# Hemerythrin-like Domain Binder: Problems and Solutions

The target is a hemerythrin-like domain-containing protein from Candidatus Falkowbacteria.

Target sequence: MPLLEWKDDYSVGVEEFDRQHKKMFGLINGLHDKMREKIMDKNDLEKLLAELSAYAEEHLKTEEKYFALYDYPQKEAHAKTHDTYREKIRDFMAAEQDHFASFEIMDFLEDWWLGHVITMDKAYEPFFKEKIKP

Starting antibody Fv, heavy chain (HC) and light chain (LC), each numbered sequentially: VH: EVQLVESGGGLVQPGGSLRLSCAASGFTDDFGPMHWVRQAPGKGLEWVAGIYPQAGYTYYADSVKGRFTISADTSKNTAYLQMNSLRAEDTAVYYCARKNYDGTRARLYWGQGTLVTVSS VL: DIQMTQSPSSLSASVGDRVTITCRASQDDYERYAWYQQKPGKAPKLLISWAFNLQSGVPSRFSGSGSGTDFTLTISSLQPEDFATYYCQQRDSSSWTFGQGTKVEIK

Computed backbone of the complex, before any changes:
Amino acid sequence: MPLLEWKDDYSVGVEEFDRQHKKMFGLINGLHDKMREKIMDKNDLEKLLAELSAYAEEHLKTEEKYFALYDYPQKEAHAKTHDTYREKIRDFMAAEQDHFASFEIMDFLEDWWLGHVITMDKAYEPFFKEKIKP
Amino acid sequence: EVQLVESGGGLVQPGGSLRLSCAASGFTDDFGPMHWVRQAPGKGLEWVAGIYPQAGYTYYADSVKGRFTISADTSKNTAYLQMNSLRAEDTAVYYCARKNYDGTRARLYWGQGTLVTVSS
Amino acid sequence: DIQMTQSPSSLSASVGDRVTITCRASQDDYERYAWYQQKPGKAPKLLISWAFNLQSGVPSRFSGSGSGTDFTLTISSLQPEDFATYYCQQRDSSSWTFGQGTKVEIK
Repeated sequence: MPLLEWKDDYSVGVEEFDRQHKKMFGLINGLHDKMREKIMDKNDLEKLLAELSAYAEEHLKTEEKYFALYDYPQKEAHAKTHDTYREKIRDFMAAEQDHFASFEIMDFLEDWWLGHVITMDKAYEPFFKEKIKP
Repeated sequence: EVQLVESGGGLVQPGGSLRLSCAASGFTDDFGPMHWVRQAPGKGLEWVAGIYPQAGYTYYADSVKGRFTISADTSKNTAYLQMNSLRAEDTAVYYCARKNYDGTRARLYWGQGTLVTVSS
Repeated sequence: DIQMTQSPSSLSASVGDRVTITCRASQDDYERYAWYQQKPGKAPKLLISWAFNLQSGVPSRFSGSGSGTDFTLTISSLQPEDFATYYCQQRDSSSWTFGQGTKVEIK
């Protein structure tokens, strides 16, 4: 059983965003799986955390781009939650250079990504569901 | 300082209703879930319900599903547990619990509990 | 629904004893296990998260171990303040499941 199991009611009604959210869950699960193996293959953990961080930033920027393009009414409040995530990731990176994938960062990633998807991202479903096409 | 304070417990008859509150103060974020855990006299801990306060996404133990409703008012930093159709087996001390992130540290905080007694 | 089976349900021990409490989950949950201490009339206190991550301020005589569905709490040299009830817990992203508890009593 993965750390973050995707459930259909997490869908935000936009295929591109659902795919990206599933990919984020997969990256977090992969980081967790690596932390469980023989503990602390530092190079592999750093590579996975870097991949996760890069994909997360790309995803957050994609959402913010769509908020601006379609003038999503809650775009400023939503973007503020993205800035909270960015600040926390910077704090983790600055505080523990040898331990990018600490137990504390796993707690944060699980809490933030699931909570954000089912709250803030779910809230934009009614607005974007019929506006964004393939 | 970080605190959780439960209130609203008391004596209620079977079939009755009661609303519990869990007031949070000193928390530095609001994205993690908030939980209710109960403990019947002389018994172990039983998880009851959880909520992600920002959108009211809720989770329930099977024993309370359909009878209890968890909710939150983020402007007041308070979670609520509405308990309906109460039964004798709901008699317990009810705790709320919530994680706080201060910098990179995570710590789980608990209230001191509020007693609910369901008795004729 | 995950079931947590904790053993023993109670034990008697003397100050200085090594104490081991075990917990078995019905499903593997990838080290998302915790141990709590509870004294009468008090809220639970988290001792260990992620199976073996000792919480700040918890004495080093406490340790956790295990893998898969089986994990343990060990107190290497029991102290007077350690007489309490201990609970294991499994969590996923939306729910918690507790073991039934182990009461550690003075022999």

Every structure and every binding outcome here is computed by prediction; none has been measured.

## HC Thr104→Tyr + LC Asn53→His

Problem: The starting design is the first parent sequence. One substitution puts a large aromatic residue in CDR-H3, and the other puts an imidazole ring in CDR-L2. How does the variant compare?

Solution: The variant is predicted to bind better, and it becomes the parent sequence. HC Thr104 touches the target's Asp91 and Phe92; Tyr104 keeps both and adds Glu104 and Phe108. LC Asn53 rests on the target's Phe103, while His53 reaches Phe100 as well. The likely reason is that larger, aromatic side chains cover more of this phenylalanine-rich surface. The two substitutions arrive together, so their shares can't be separated.

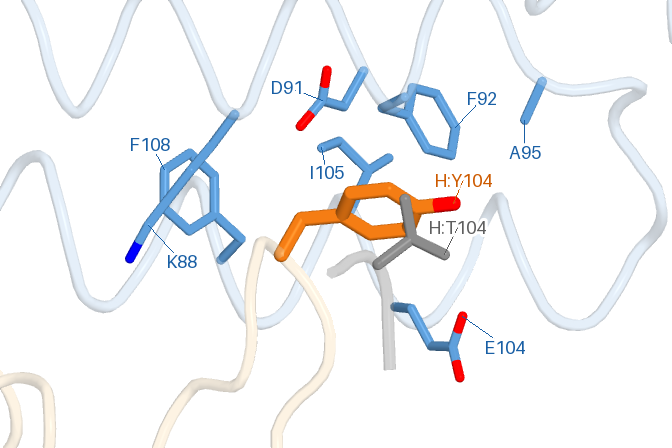
Close-up of HC Thr104→Tyr near the target's Asp91, Phe92, Glu104 and Phe108, with the old side chain in gray, the new one in orange and target residues in blue. Here and below, any dashes link polar atoms that lie close in one sampled model; the text follows the consensus of the predictions, so the two can differ.

## HC Tyr101→Asp + LC Ser94→Glu

Problem: Both substitutions introduce a negative charge, one in CDR-H3 and one in CDR-L3. Does the target welcome them?

Solution: No; this variant is predicted to bind much worse, and the parent sequence stands. In the parent, HC Tyr101 packs against the target's Asp107, Phe108 and Asp111, and its side chain hydrogen-bonds to Asp111 and to the backbone of Asp107 and Phe108. LC Ser94 has no steady contact. The model finds no reliable docked arrangement for the variant, so its new contacts can't be read. A plausible reason is repulsion, since Asp101 would sit near two target aspartates.

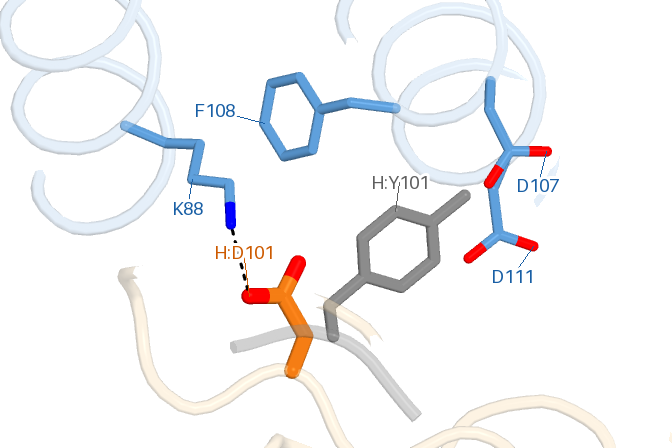
Close-up of HC Tyr101→Asp with the target's Lys88, Asp107, Phe108 and Asp111.

## HC Lys99→Arg + HC Tyr104→Thr + LC Asp29→Ile + LC Tyr30→Ile

Problem: In CDR-H3, one positive residue replaces another and position 104 returns to threonine. In CDR-L1, two neighbors become isoleucine. What happens to predicted binding?

Solution: The set is predicted to diminish binding, so the parent sequence is kept. HC Arg99 holds the salt bridge to the target's Asp111, but only packs on Asp107, which Lys99 also pairs with. HC Thr104 loses Glu104 and Phe108. LC Ile30 gains contact with the target's Leu3 and His32, while position 29 grazes Met1 either way. The smaller side chain at HC 104 may explain part of the loss, though four substitutions together leave this open.

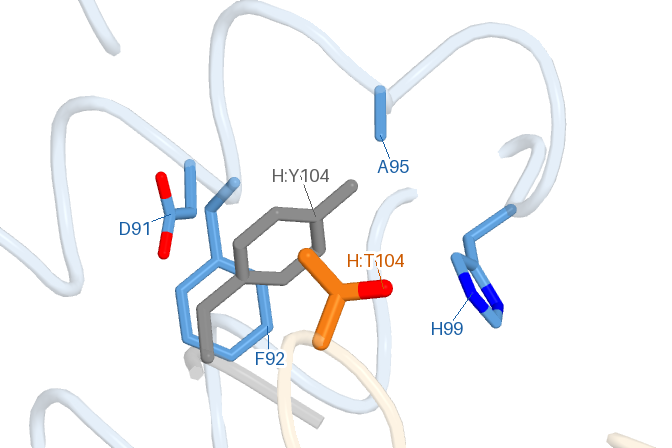
Close-up of HC Tyr104→Thr near the target's Asp91, Phe92, Ala95 and His99, with the old binder laid onto the new pose.

## HC Lys99→Asp + HC Tyr101→Trp + HC Tyr104→Ile + LC Arg32→Lys

Problem: Three CDR-H3 positions change, including a reversal of charge at 99, and CDR-L1 swaps one positive residue for another. Can the interface absorb all four?

Solution: Predicted binding drops sharply, and the parent sequence is unchanged. HC Lys99 forms salt bridges with the target's Asp107 and Asp111, so an aspartate there probably turns attraction into repulsion. The parent also relies on Tyr101 and Tyr104 in the same loop, and on LC Arg32 against the target's Leu3. With no dependable pose for the variant, the individual effects remain unknown.

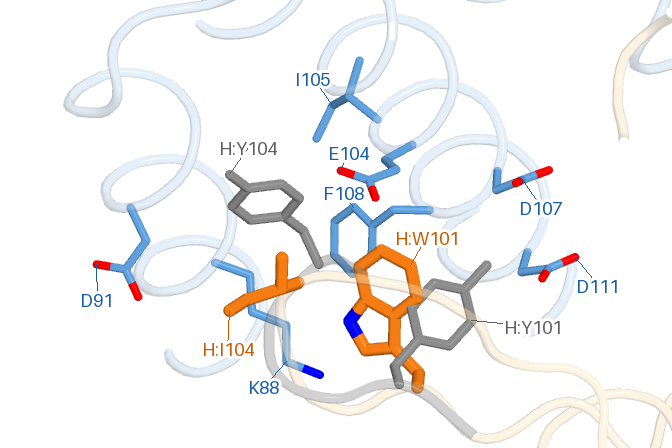
Close-up of HC Tyr101→Trp and HC Tyr104→Ile with target residues including Asp91, Glu104, Asp107, Phe108 and Asp111, the variant laid onto the earlier design's pose.

## HC Tyr104→Thr + LC Tyr30→Asp

Problem: HC 104 again becomes threonine, now alongside a new negative charge in CDR-L1. Is this a good trade?

Solution: The trade is predicted to bind worse than the parent sequence, which is retained. LC Asp30 gains a salt bridge with the target's Arg36, packs on His32 and Arg36, and keeps the backbone hydrogen bond to His32. Across the interface, HC Thr104 again gives up Glu104 and Phe108. One inference is that the new charge pair doesn't make up for the lost aromatic surface.

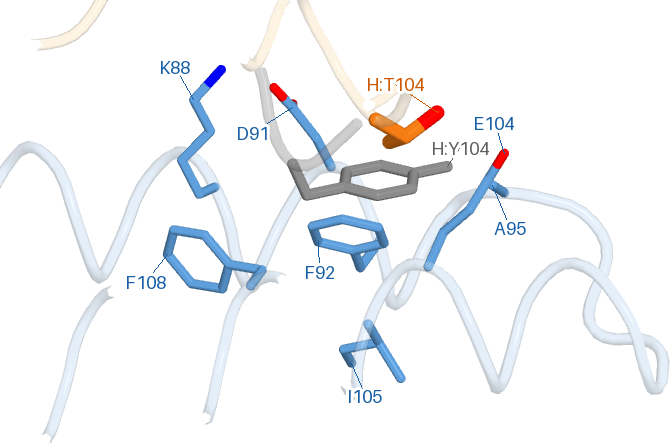
Close-up of HC Tyr104→Thr with target residues including Lys88, Asp91, Phe92, Glu104 and Phe108.

## HC Tyr101→Leu + HC Gly103→Tyr

Problem: In CDR-H3, a tyrosine becomes a greasy leucine, and a glycine two positions on becomes a bulky tyrosine. Does the loop still work?

Solution: It is predicted to bind far worse, leaving the parent sequence in place. Leucine can pack, but its side chain can't form the hydrogen bonds that Tyr101 makes with the target. Gly103 contributes a backbone hydrogen bond to the target's Lys88, which a large side chain might disturb. The variant yields no trustworthy pose, so neither substitution can be singled out.

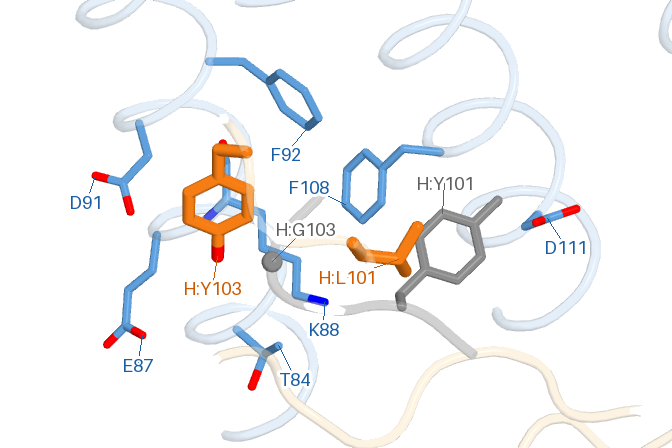
Close-up of HC Tyr101→Leu and HC Gly103→Tyr with target residues including Thr84, Lys88, Phe92, Phe108 and Asp111.

## HC Lys99→Asp + HC Tyr101→Gln + HC Gly103→Asn + LC Asp29→Ile

Problem: This time position 101 receives a polar side chain without a ring, beside a charge reversal at 99. CDR-H3 also takes asparagine at 103, and CDR-L1 takes isoleucine at 29. Is polarity at 101 enough?

Solution: Apparently not in this company: the variant is predicted to diminish binding severely, and the parent sequence carries on. Glutamine can hydrogen-bond but lacks tyrosine's aromatic surface. Asp99 would again face the target's Asp107 and Asp111, and like charges repel, which is the simplest inference. No convincing pose emerges to divide the blame.

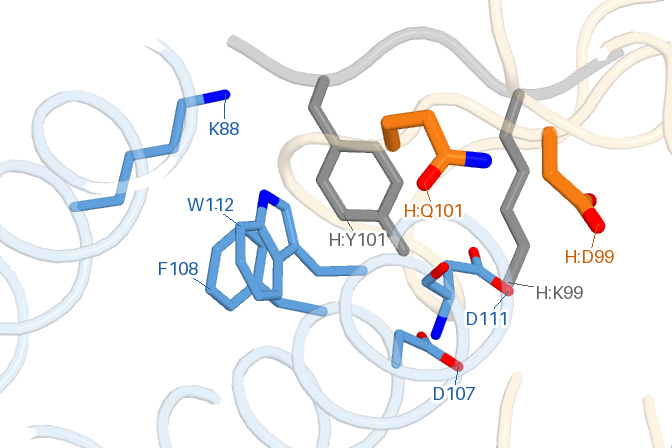
Close-up of HC Tyr101→Gln and HC Lys99→Asp with the target's Lys88, Asp107, Phe108, Asp111 and Trp112, the variant laid onto the earlier design's pose.

## HC Phe31→Tyr + HC Gln54→Gly + LC Tyr30→Trp + LC Glu31→Asp

Problem: CDR-H1 gains a hydroxyl, CDR-H2 loses a side chain, and CDR-L1 takes a larger ring at 30 and a shorter acid at 31. Which way does the prediction move?

Solution: The combination is predicted to boost binding and becomes the new parent sequence. HC Tyr31 still packs on the target's Phe108, Asp111 and Trp112, and adds a hydrogen bond to Lys88. LC Asp31 hydrogen-bonds to the target's His32 while staying against Arg36. By contrast, HC Gly54 only grazes Thr119, and LC Trp30 has no steady contact in this model. The added polar contacts may help, but no single substitution can claim the gain.

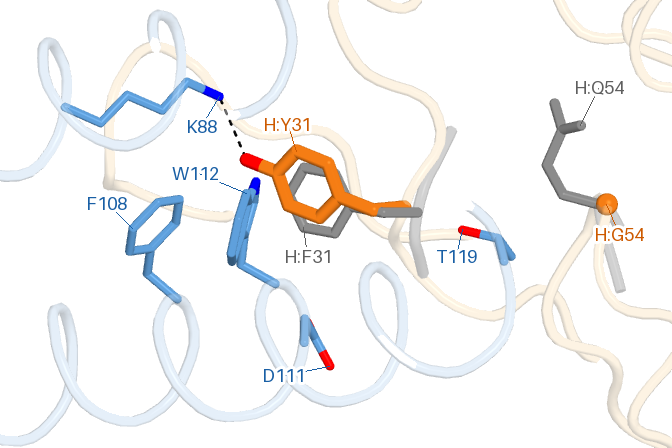
Close-up of HC Phe31→Tyr and HC Gln54→Gly with the target's Lys88, Phe108, Asp111, Trp112 and Thr119.

## HC Tyr101→Trp + LC Arg32→Trp

Problem: Both positions receive tryptophan, one in CDR-H3 and one in CDR-L1. Can a bigger ring stand in for tyrosine and arginine?

Solution: This variant is predicted to bind much worse, so the parent sequence holds. Here the pose can be read. HC Trp101 packs on the target's Phe92, Asp107 and Phe108, but every hydrogen bond of Tyr101 is gone, as is contact with Asp111. LC Trp32 touches the target's Leu3 and Glu110 without arginine's positive charge. The lost polar contacts probably outweigh the extra ring surface.

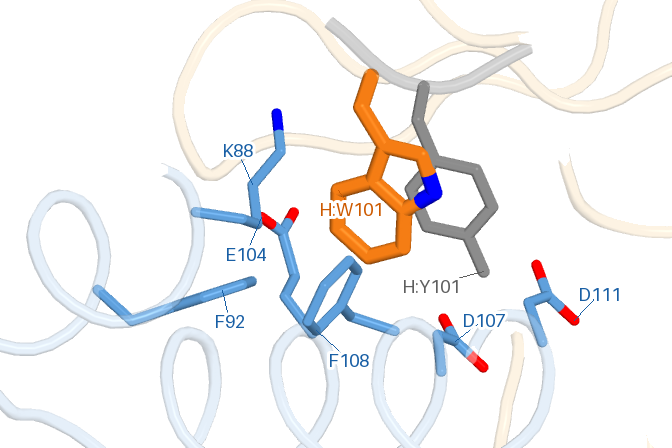
Close-up of HC Tyr101→Trp with the target's Lys88, Phe92, Glu104, Asp107, Phe108 and Asp111.

## HC Tyr31→Phe + HC Ala55→Ser

Problem: CDR-H1 returns to phenylalanine, giving up its hydroxyl, while CDR-H2 gains a small one. Is anything lost?

Solution: Binding is predicted to improve, and this variant becomes the parent sequence. HC Phe31 loses the hydrogen bond to the target's Lys88 but packs on that residue, and on Phe108, Asp111 and Trp112 as before. HC Ser55 packs on Ile118, where Ala55 packed on Thr119. The ring at 31 seems to matter more than its hydroxyl, although the contacts don't show which substitution brings the gain.

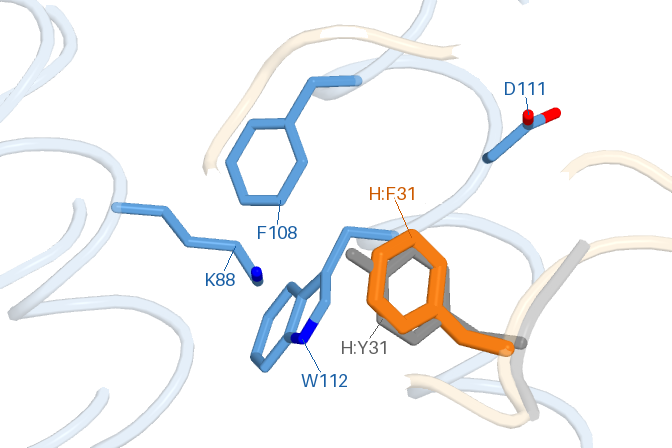
Close-up of HC Tyr31→Phe with the target's Lys88, Phe108, Asp111 and Trp112.

## LC Asp31→His + LC Phe52→Trp

Problem: CDR-L1 trades an acid for histidine, and CDR-L2 enlarges an aromatic residue. Does the light chain benefit?

Solution: The pair is predicted to diminish binding greatly, and the parent sequence remains. LC Asp31 has a salt bridge with the target's Arg36 and a hydrogen bond to His32; His31 merely packs on His32. LC Trp52 does gain packing on Phe103. Losing a negative charge opposite arginine is the likeliest cost, but whether it accounts for so large a drop is unclear.

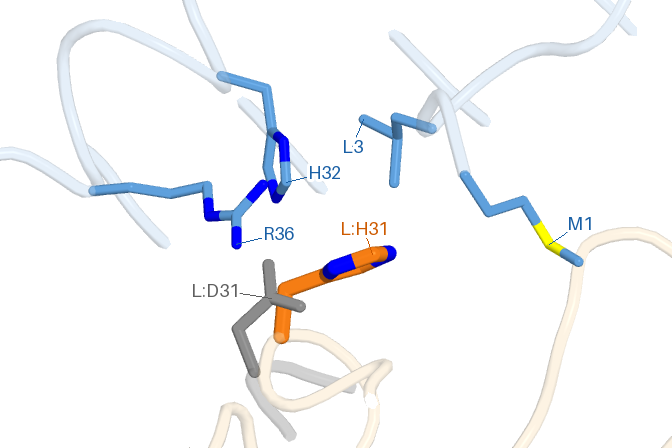
Close-up of LC Asp31→His with the target's Met1, Leu3, His32 and Arg36.

## HC Asp29→Gly + HC Gly54→Asp

Problem: A negative charge leaves CDR-H1 and another appears in CDR-H2. Does its location matter?

Solution: The swap is predicted to bind worse, so the parent sequence is kept. HC Asp29 forms a salt bridge with the target's Lys88; Gly29, having no side chain, makes no steady contact. HC Asp54 merely grazes Thr119, just as Gly54 does. Losing the charge pair at Lys88 is a reasonable explanation, with the caveat that both positions changed.

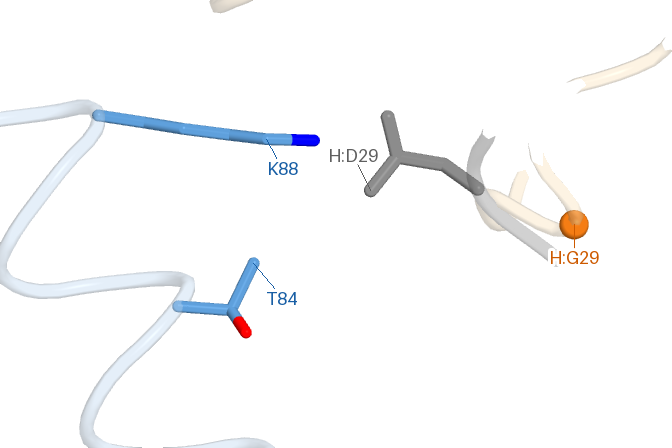
Close-up of HC Asp29→Gly with the target's Thr84 and Lys88.

## HC Tyr104→Leu + LC Asp31→His

Problem: HC 104 now receives a greasy residue without a ring, and LC 31 receives histidine again. Is hydrophobicity alone enough at 104?

Solution: The variant is predicted to bind worse, and the parent sequence stays. HC Leu104 keeps the target's Asp91 and Phe92 but loses Glu104. LC His31 packs on His32 and Arg36 without Asp31's salt bridge or hydrogen bond. A smaller side chain on one chain and a lost charge on the other both fit the result, and the pairing can't rank them.

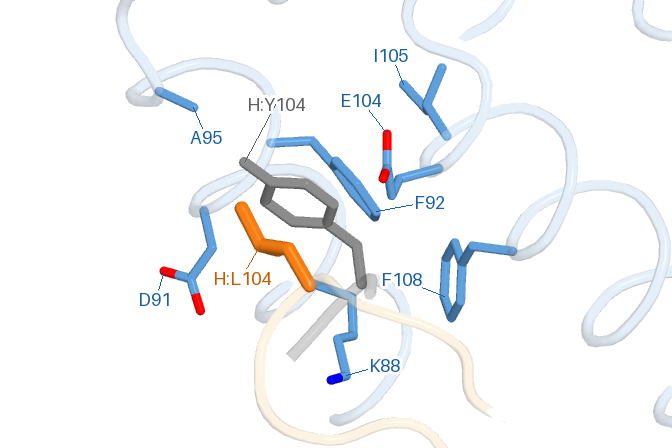
Close-up of HC Tyr104→Leu with target residues including Lys88, Asp91, Phe92, Glu104 and Phe108.

## HC Pro53→Gln + HC Tyr57→Glu

Problem: Two CDR-H2 residues change, one to a polar side chain and the other from an aromatic ring to an acid. How does the target respond?

Solution: Predicted binding gets worse, and the parent sequence is retained. HC Tyr57 packs on the target's Asp9, Tyr10 and Ile118, and hydrogen-bonds to the backbone of Asp9. Glu57 has only glancing contact with Lys7, Tyr10 and Ile118. Position 53 grazes Thr119 in both cases. An acid near Asp9 is probably unfavorable, and the aromatic surface is lost too.

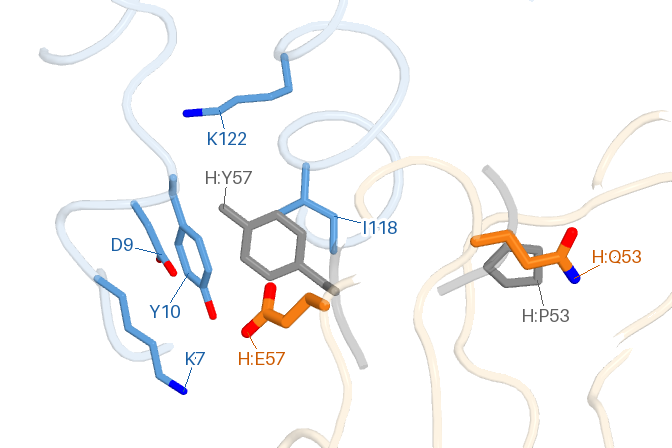
Close-up of HC Tyr57→Glu and HC Pro53→Gln with the target's Lys7, Asp9, Tyr10, Ile118 and Lys122.

## The Best Design

The overall best is the parent sequence set by HC Tyr31→Phe + HC Ala55→Ser. It is predicted to bind far better than the starting design. Relative to that start, it carries HC Gln54→Gly, Ala55→Ser and Thr104→Tyr, plus LC Tyr30→Trp, Glu31→Asp and Asn53→His.

Best design, HC and LC: VH: EVQLVESGGGLVQPGGSLRLSCAASGFTDDFGPMHWVRQAPGKGLEWVAGIYPGSGYTYYADSVKGRFTISADTSKNTAYLQMNSLRAEDTAVYYCARKNYDGYRARLYWGQGTLVTVSS VL: DIQMTQSPSSLSASVGDRVTITCRASQDDWDRYAWYQQKPGKAPKLLISWAFHLQSGVPSRFSGSGSGTDFTLTISSLQPEDFATYYCQQRDSSSWTFGQGTKVEIK

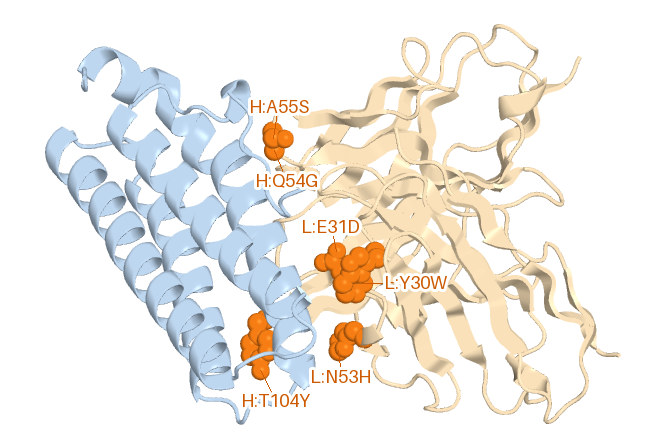
The whole final complex, with the target in pale blue, the binder in pale orange and the side chains that differ from the start as orange spheres.

## What This Target Wants from a Binder

The predictions favor a CDR-H3 that combines positive charge with aromatic rings. HC Lys99 suits the target's Asp107 and Asp111; both variants with aspartate there fare much worse, though always alongside other changes. HC Tyr101 looks hardest to replace: Asp, Trp, Leu and Gln all accompany large predicted losses, consistent with a need for both a ring and hydrogen bonds. At HC 104, tyrosine is favored over threonine and leucine. Gly103 is best left small, though it was only changed together with Tyr101.

Around this core, HC 31 accepts either Phe or Tyr, HC 57 favors Tyr over Glu, and HC Asp29 suits the target's Lys88. On the light chain, an acid at 31 suits Arg36, and histidine is disfavored in both variants that carry it. His53 and Trp30 appear only in favorable combinations, so their own value is unproven.

What to avoid is negative charge facing the target's aspartates, and giving up charge pairs or tyrosine hydrogen bonds simply to gain bulk.